A minibinder against a DUF488 domain-containing protein

A glutamate on one helix of the target, a bacterial DUF488 domain-containing protein, stands out at this site: it borders a hydrophobic patch and meets both polar and nonpolar side chains of the 78-residue starting binder. Every structure here is computed, and every effect on binding is estimated from the modelled interface rather than measured.

Target sequence: MPITLKRIYDEADSSDGHRILVDRLWPRGVSKEKAKVDEWMKEVAPSNELRKLFHGGGLSWAEFEKQYQEELETHIEELRALAEIAKTLKVTLLYSSKNNEQNNATVLKEFLEGMKAT

Starting binder: SLSPEAKLQALFMAMRAKRYMRYAARRGETATPEGFEAFLKRDPADDDDDDDAAVEAKARQQYYLYYFYRYLLYLALQ

Predicted starting complex, target first:
Amino acid sequence: MPITLKRIYDEADSSDGHRILVDRLWPRGVSKEKAKVDEWMKEVAPSNELRKLFHGGGLSWAEFEKQYQEELETHIEELRALAEIAKTLKVTLLYSSKNNEQNNATVLKEFLEGMKAT
Amino acid sequence: SLSPEAKLQALFMAMRAKRYMRYAARRGETATPEGFEAFLKRDPADDDDDDDAAVEAKARQQYYLYYFYRYLLYLALQ
Repeated sequence: MPITLKRIYDEADSSDGHRILVDRLWPRGVSKEKAKVDEWMKEVAPSNELRKLFHGGGLSWAEFEKQYQEELETHIEELRALAEIAKTLKVTLLYSSKNNEQNNATVLKEFLEGMKAT
Repeated sequence: SLSPEAKLQALFMAMRAKRYMRYAARRGETATPEGFEAFLKRDPADDDDDDDAAVEAKARQQYYLYYFYRYLLYLALQ
């Protein structure tokens, strides 16, 4: 079962399954009631240092992606569990970035899908 | 074995325990079950923890909270 991505500002739908926010900061202008977030997994979001460095223009996307992947390795057991569970439960990763192709959730999705091998 | 749903709930709780142990360590506090229970009642949106390091708590963590975290993770990995 593929892990999907959705901007937290887009309408929640029952087909989203388990809705997991993976941003470091709670998104501006989003009430907790409206967001329908099942879990805020801020532990797996990019560190504040990495986030600030990337948004401040100090890193290319490729550099951000590599550094974020290194941060994800420190949660390898937790992410392996999530990847295994996501084989049988629908999981949607939520993010706030306007760039729907290059954001923390896209990197995390690829990381988790890579762990679902076999 | 646990259902996939129960495994997911175990995983969520394991990650909350890990976050609490890091929070306590940064404050120079001993992680305790009572402190964890209080931590769980906090609104996550009110959490202003800006620690940028994905640093795992050192071996001086409260033993049974670390064991509880490991047990939850074990259940999620079944």

That glutamate is target E78. Each step mutates the parent, meaning the best design so far. Mutations are always in the binder, and target residues are identified as such.

1. Here E5N+K7V+P44Y is examined. On binder helix 1, E5 hydrogen-bonds to target H18 and K7 rests against target I85, while loop residue P44 lies on target W40. Predicted binding is greatly diminished, and the parent stays. The variant cannot be placed reliably, so its contacts are unknown. Shorter side chains at 5 and 7 may fall short of their partners, and losing the proline may loosen the loop, but these effects cannot be separated.

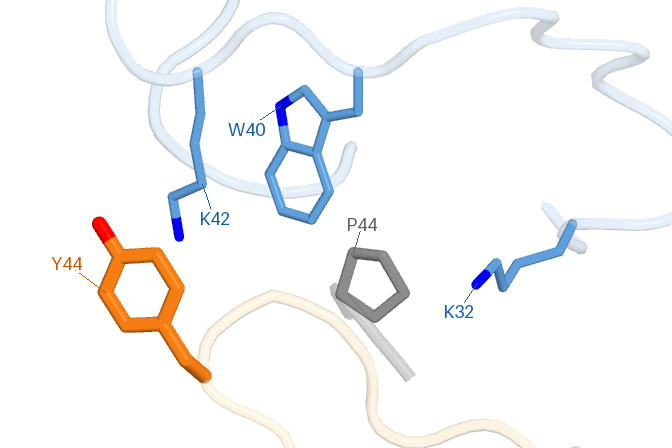
P44Y laid onto the parent's pose near target K32, W40 and K42, with the old side chain gray, the new one orange and target residues blue. These views use one predicted model apiece and draw its polar contacts as dashes; the discussion ignores those that don't recur across predictions.

2. L8Q+D50N+Y69M spans three regions. L8 on helix 1 sits among target H18, I85 and L89, loop residue D50 hydrogen-bonds to target N48, and Y69 on helix 4 hydrogen-bonds to target E78. The predicted outcome for engagement of the target is a loss, and the parent is kept. Q8 adds a hydrogen bond to target H18 but leaves L89, N50 touches target N48 without bonding, and M69 has no lasting partner. The salt bridges from binder R19 and D43 to target E43 and K32 also go, although R19 finds target E39. A polar amide on a hydrophobic patch is one plausible cost among several.

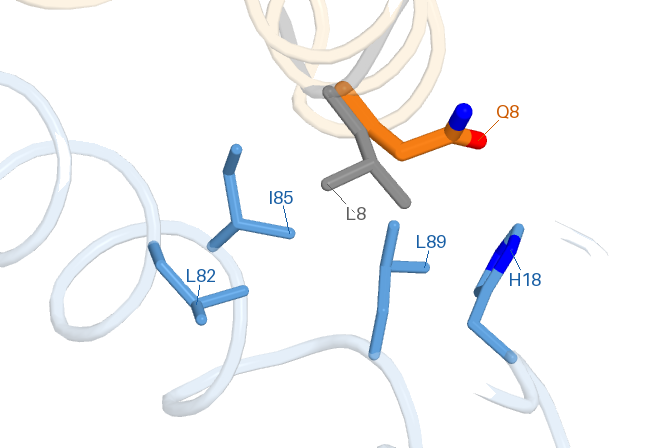
L8Q among target H18, L82, I85 and L89.

3. D47E+D51P changes two loop aspartates that only graze target K42 and R24, respectively. The variant is predicted to engage the target about as strongly as the parent does, and is not adopted. Neither new residue holds a contact, though binder D50 gains a hydrogen bond to the backbone of target N48. The old side chains probably contribute little in this parent.

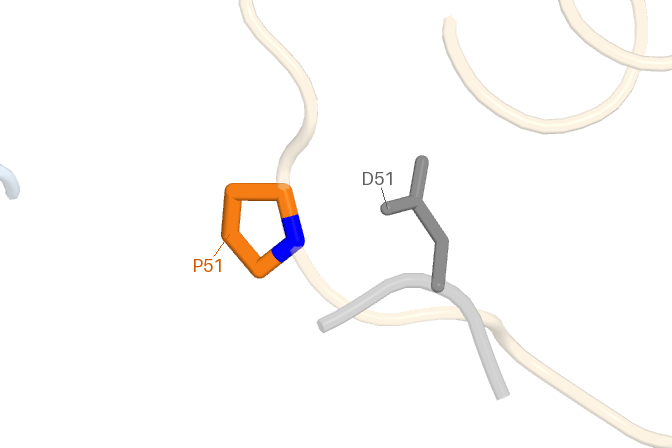
D51P, with the parent laid onto the variant's pose and no target residue near enough to draw.

4. K18R alters a helix 1 lysine that forms a salt bridge with target E78 and hydrogen-bonds to target H75 and the T74 backbone. With this mutation made, binding is predicted to improve, and the variant becomes the parent. R18 keeps the same partners, and binder D50 adds a bond to the backbone of target N48. That bond also appears in step 3 without benefit, so the contacts alone do not explain the gain. Arginine's broad guanidinium group may reach the clustered acceptors with better geometry than lysine's amine.

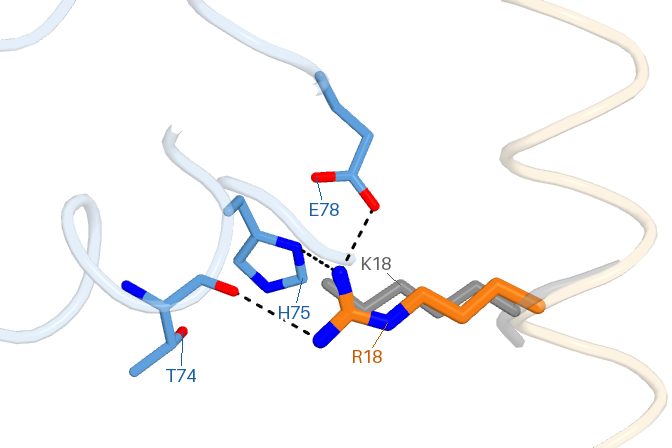
K18R beside target T74, H75 and E78.

5. F39S+D51Y changes a helix 2 residue and a loop residue, neither in steady contact with the target. The variant gives a predicted affinity gain, and both mutations carry forward. S39 remains off the interface, while Y51 settles against target T74. Binder D48 now reaches target K42 and N48, although M15 leaves target E43 and R18 loses its bond to target H75. The aromatic ring plausibly extends the interface, but a contribution from F39S cannot be excluded.

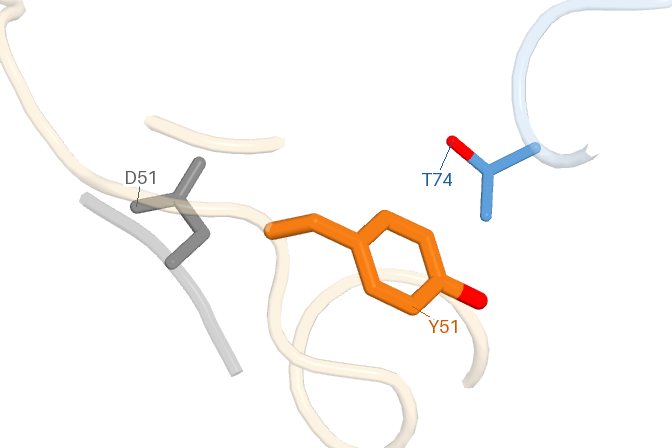
D51Y next to target T74.

6. Here E37A is examined, at a helix 2 position with no regular target partner. Predicted binding is essentially unaffected, and the parent stays. A37 makes no lasting contact either. In the loop, binder D47 gains a backbone hydrogen bond to target K42 as binder D48 stops leaning on that lysine. Position 37 probably lies too far from the target to matter much.

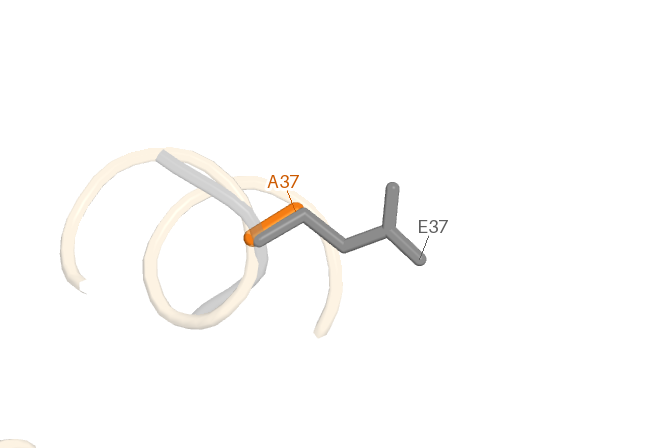
E37A, with no target residue close enough to show.

7. D43E+L73F enlarges loop residue D43, which pairs with target K32, and helix 4 residue L73, which lies across target E77 and E78. The computed outcome for engagement is a large loss, so both mutations are dropped. E43 and F73 keep those partners, but binder E5 loses its bond to target H18, L11 parts from target M41, and P44 loses a backbone bond to target K42. The added bulk at one or both positions may shift the binder enough to disturb distant contacts.

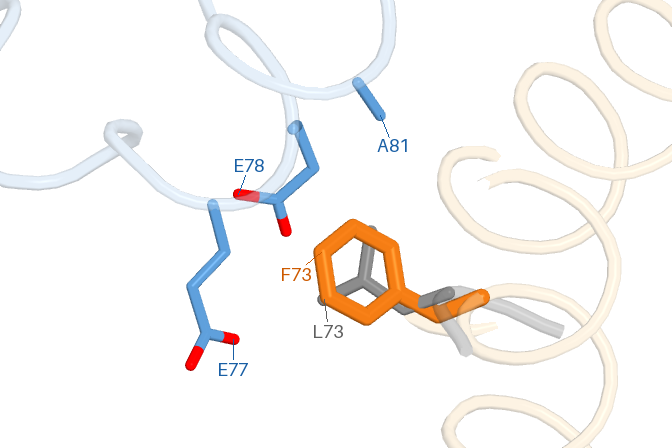
L73F facing target E77, E78 and A81.

8. E5R+R18K+F68Y involves helices 1 and 4. E5 bonds to target H18 and touches L89, R18 holds target E78 and the T74 backbone, and F68 has no consistent target contact. The variant is modelled to engage the target far less strongly than the parent does, and is set aside. R5 finds no partner, K18 keeps only the salt bridge, and binder L11 loses target M41 and A81. New contacts, including a salt bridge from binder D49 to target R24, do not compensate. Undoing step 4 likely explains part of the drop, and the charge reversal at 5 may add to it.

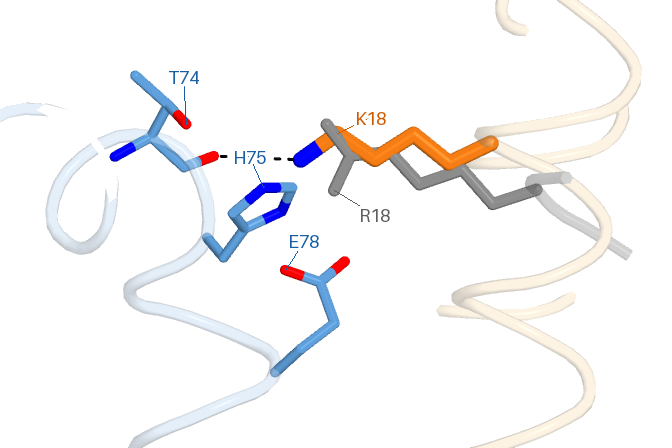
R18K with target T74, H75 and E78.

9. K7W+M15K+L77D changes packing residues on helices 1 and 4. K7 touches target I85, M15 lies on target M41 and E78, and L77 covers target R80 and A81. If these mutations were made, binding would be expected to suffer severely, so the parent stands. W7 still meets target I85, and K15 forms a salt bridge with target E39, but D77 disengages and binder L11 and F12 both lose target M41. Charges at two formerly nonpolar positions probably cost more than the new ion pair returns.

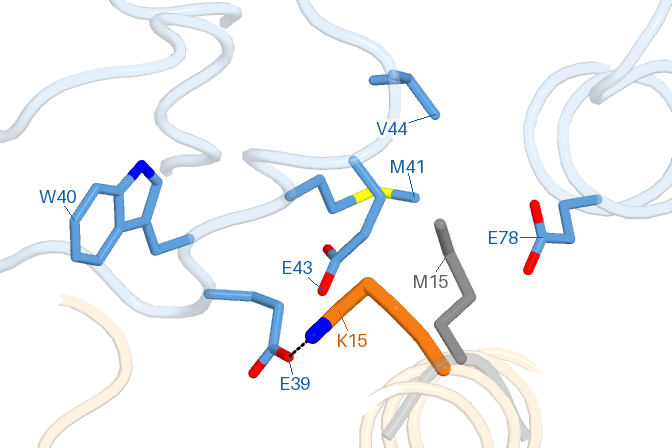
M15K among target E39, W40, M41, E43, V44 and E78.

10. Y74R replaces a helix 4 tyrosine that has no stable contact with the target. Predicted affinity is near parity, and the parent is unchanged. Binder R74 is likewise unengaged, and the only addition is R18 resting against target H75. A positive charge seems to bring little without a partner in reach, even against a site rich in glutamates.

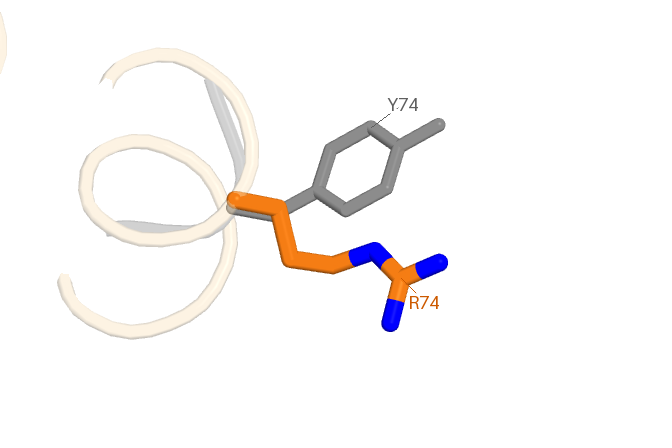
Y74R, with no target residue within drawing distance.

11. Here L11P is examined. L11 projects from helix 1 into the patch formed by target M41, E78, A81, L82 and I85. Predicted binding is sharply diminished, and the leucine stays. P11 reaches only target A81 and I85, and binder P4, E5 and K7 lose their respective contacts with target L89, H18 and I85, despite a few gains elsewhere. Proline is smaller and lacks the backbone NH a helix uses, so it probably both underfills the patch and distorts the start of helix 1.

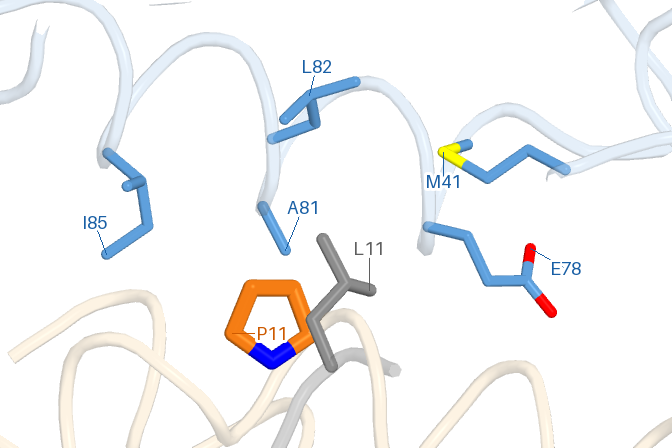
L11P against target M41, E78, A81, L82 and I85.

12. L11D+R19H+R22N lies entirely on helix 1. L11 occupies the hydrophobic patch, R19 pairs with target E43 and bonds to the W40 backbone, and R22 brushes target E43 and H75. The predicted outcome for engagement is a heavy loss, and the parent is retained. No dependable complex emerges from which to read contacts. Burying aspartate on a nonpolar surface beside target E78 is likely costly, as may be removing two positive charges near target E43.

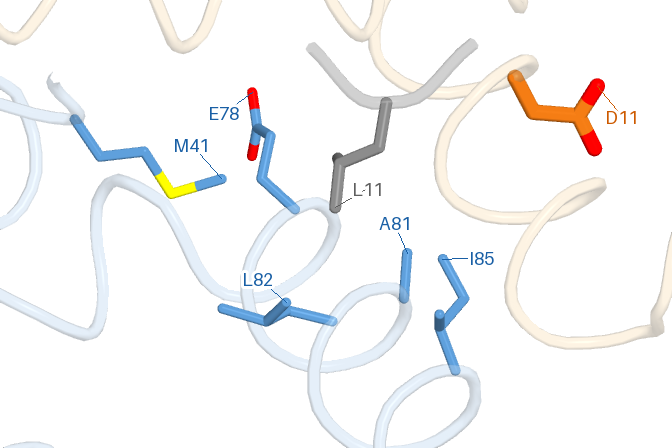
L11D laid onto the parent's pose, with target M41, E78, A81, L82 and I85.

13. R18K+Y51D restores two starting residues. R18 bonds to target E78 and the T74 backbone, and Y51 leans on that same threonine. The variant is predicted to engage the target less strongly than the parent does, and is not kept. K18 retains only the salt bridge, D51 has no steady partner, and binder D48 lets go of target K42. In line with steps 4 and 5, this suggests that the arginine and tyrosine together help secure the edge of the site around target T74.

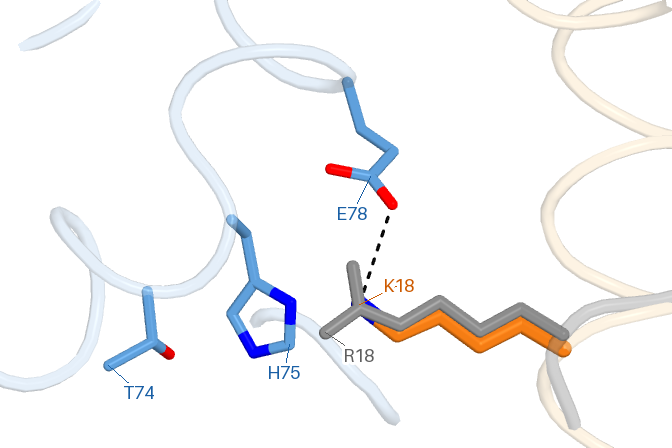
R18K near target T74, H75 and E78.

14. K7L+D50L introduces two leucines. K7 on helix 1 rests on target I85, while loop residue D50 fits against target S47 and N48 and hydrogen-bonds to N48 and the E49 backbone, close to that glutamate's like charge. Were these mutations made, binding would be expected to weaken greatly, so neither carries forward. L7 preserves its contact, but L50 only skims target E49, and binder D48 loses target K42 and N48. Leucine's side chain cannot accept hydrogen bonds, making position 50 the likelier cause, though it is not tested alone.

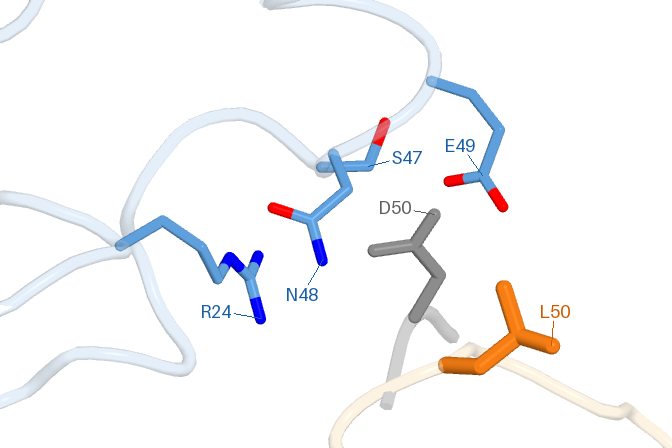
D50L beside target R24, S47, N48 and E49.

15. M21L+D48N+Y67A combines two helix positions that lack steady target contacts with loop residue D48, which touches target R24, pairs with K42 and bonds to N48. The variant shows a predicted affinity gain and becomes the parent. L21 and A67 stay off the interface, and binder N48 only grazes target N48. Binder R18 regains target H75, and P44 and D47 add contacts with target K42. Binder D50 gives up some hydrogen bonds but escapes the nearby charge of target E49. A less acidic loop may settle more comfortably, although the other two mutations could act through the binder's own fold.

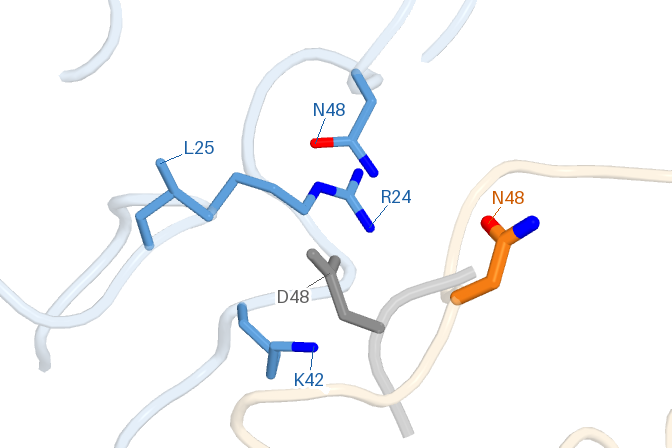
D48N near target R24, L25, K42 and N48.

16. Here A76L is examined, at a helix 4 alanine lying just within reach of target A81 and I85. Predicted binding is diminished, and the alanine stays. L76 presses on target A81, but binder L73 loses target E78 and P44 no longer rests against target K42. The larger side chain may act as a wedge where there is little spare room.

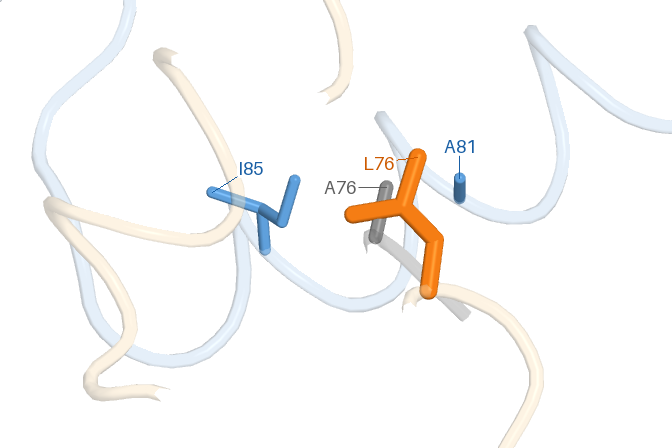
A76L opposite target A81 and I85.

17. L8H+R19V+D50T alters helix 1 and the loop. L8 lies among target H18, I85 and L89, and R19 contacts target W40, K42 and E43. D50 pairs with target R24 and sits against S47 and N48. The computed outcome for engagement is a large loss, and the parent stands. The variant's placement is too uncertain to assign contacts. Removing a hydrophobic contact and charged anchors together probably weakens several parts of the interface at once.

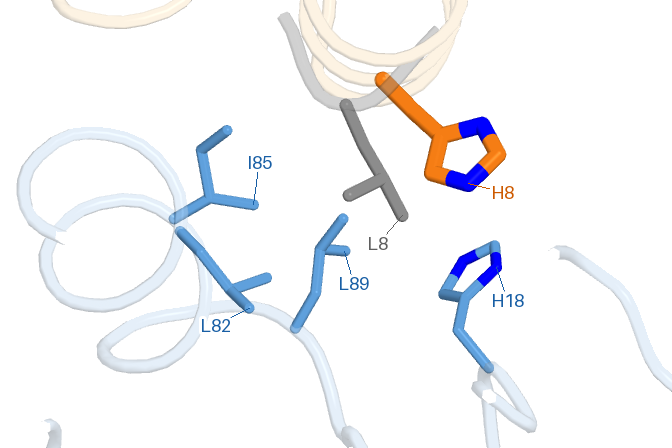
L8H laid onto the parent's pose, with target H18, L82, I85 and L89.

The best design is the one from step 15, carrying K18R+M21L+F39S+D48N+D51Y+Y67A. It is predicted to bind far better than the starting binder, and its interface is modelled with confidence.

Final binder: SLSPEAKLQALFMAMRARRYLRYAARRGETATPEGFEASLKRDPADDNDDYDAAVEAKARQQYYLYAFYRYLLYLALQ

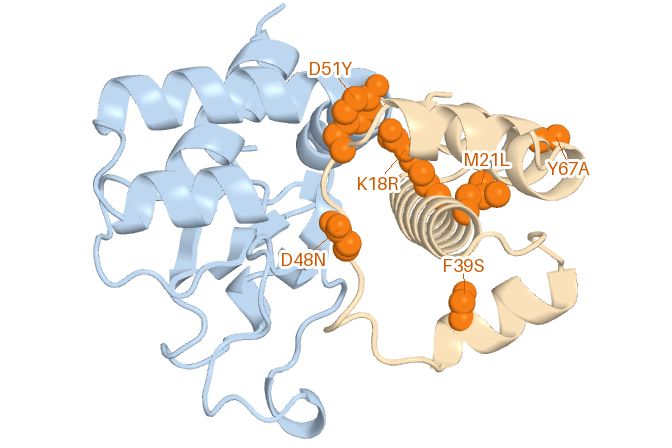
The final complex, with the target pale blue, the binder pale orange and side chains that differ from the start shown as orange spheres.

The predictions favor an unbroken helix 1 that lays nonpolar side chains at binder positions 8, 11, 12 and 15 over target I20, M41, A81, L82, I85 and L89, with leucine at 11 in the centre. Binder L73 and L77 extend this packing from helix 4. Around it, the target's acidic rim suits positive partners: binder R16 for target E39, R19 and R22 for target E43, R70 for target E77, and R18 for target E78. Arginine over lysine at 18 is the only gain traced to a single mutation. Binder E5 and Y69 add hydrogen bonds to target H18 and E78.

In the binder loop, the favored design keeps P44 on target W40, aspartates at 43, 49 and 50 facing target K32, K42 and R24, a neutral amide at 48, and tyrosine at 51 against target T74. These preferences rest on modelled contacts and combined mutations, so they are less certain. The predictions argue against proline at 11 and extra bulk at 76. More tentatively, they disfavor polar or charged replacements on the hydrophobic face, a larger residue at 73, and loss of the aspartate at 50.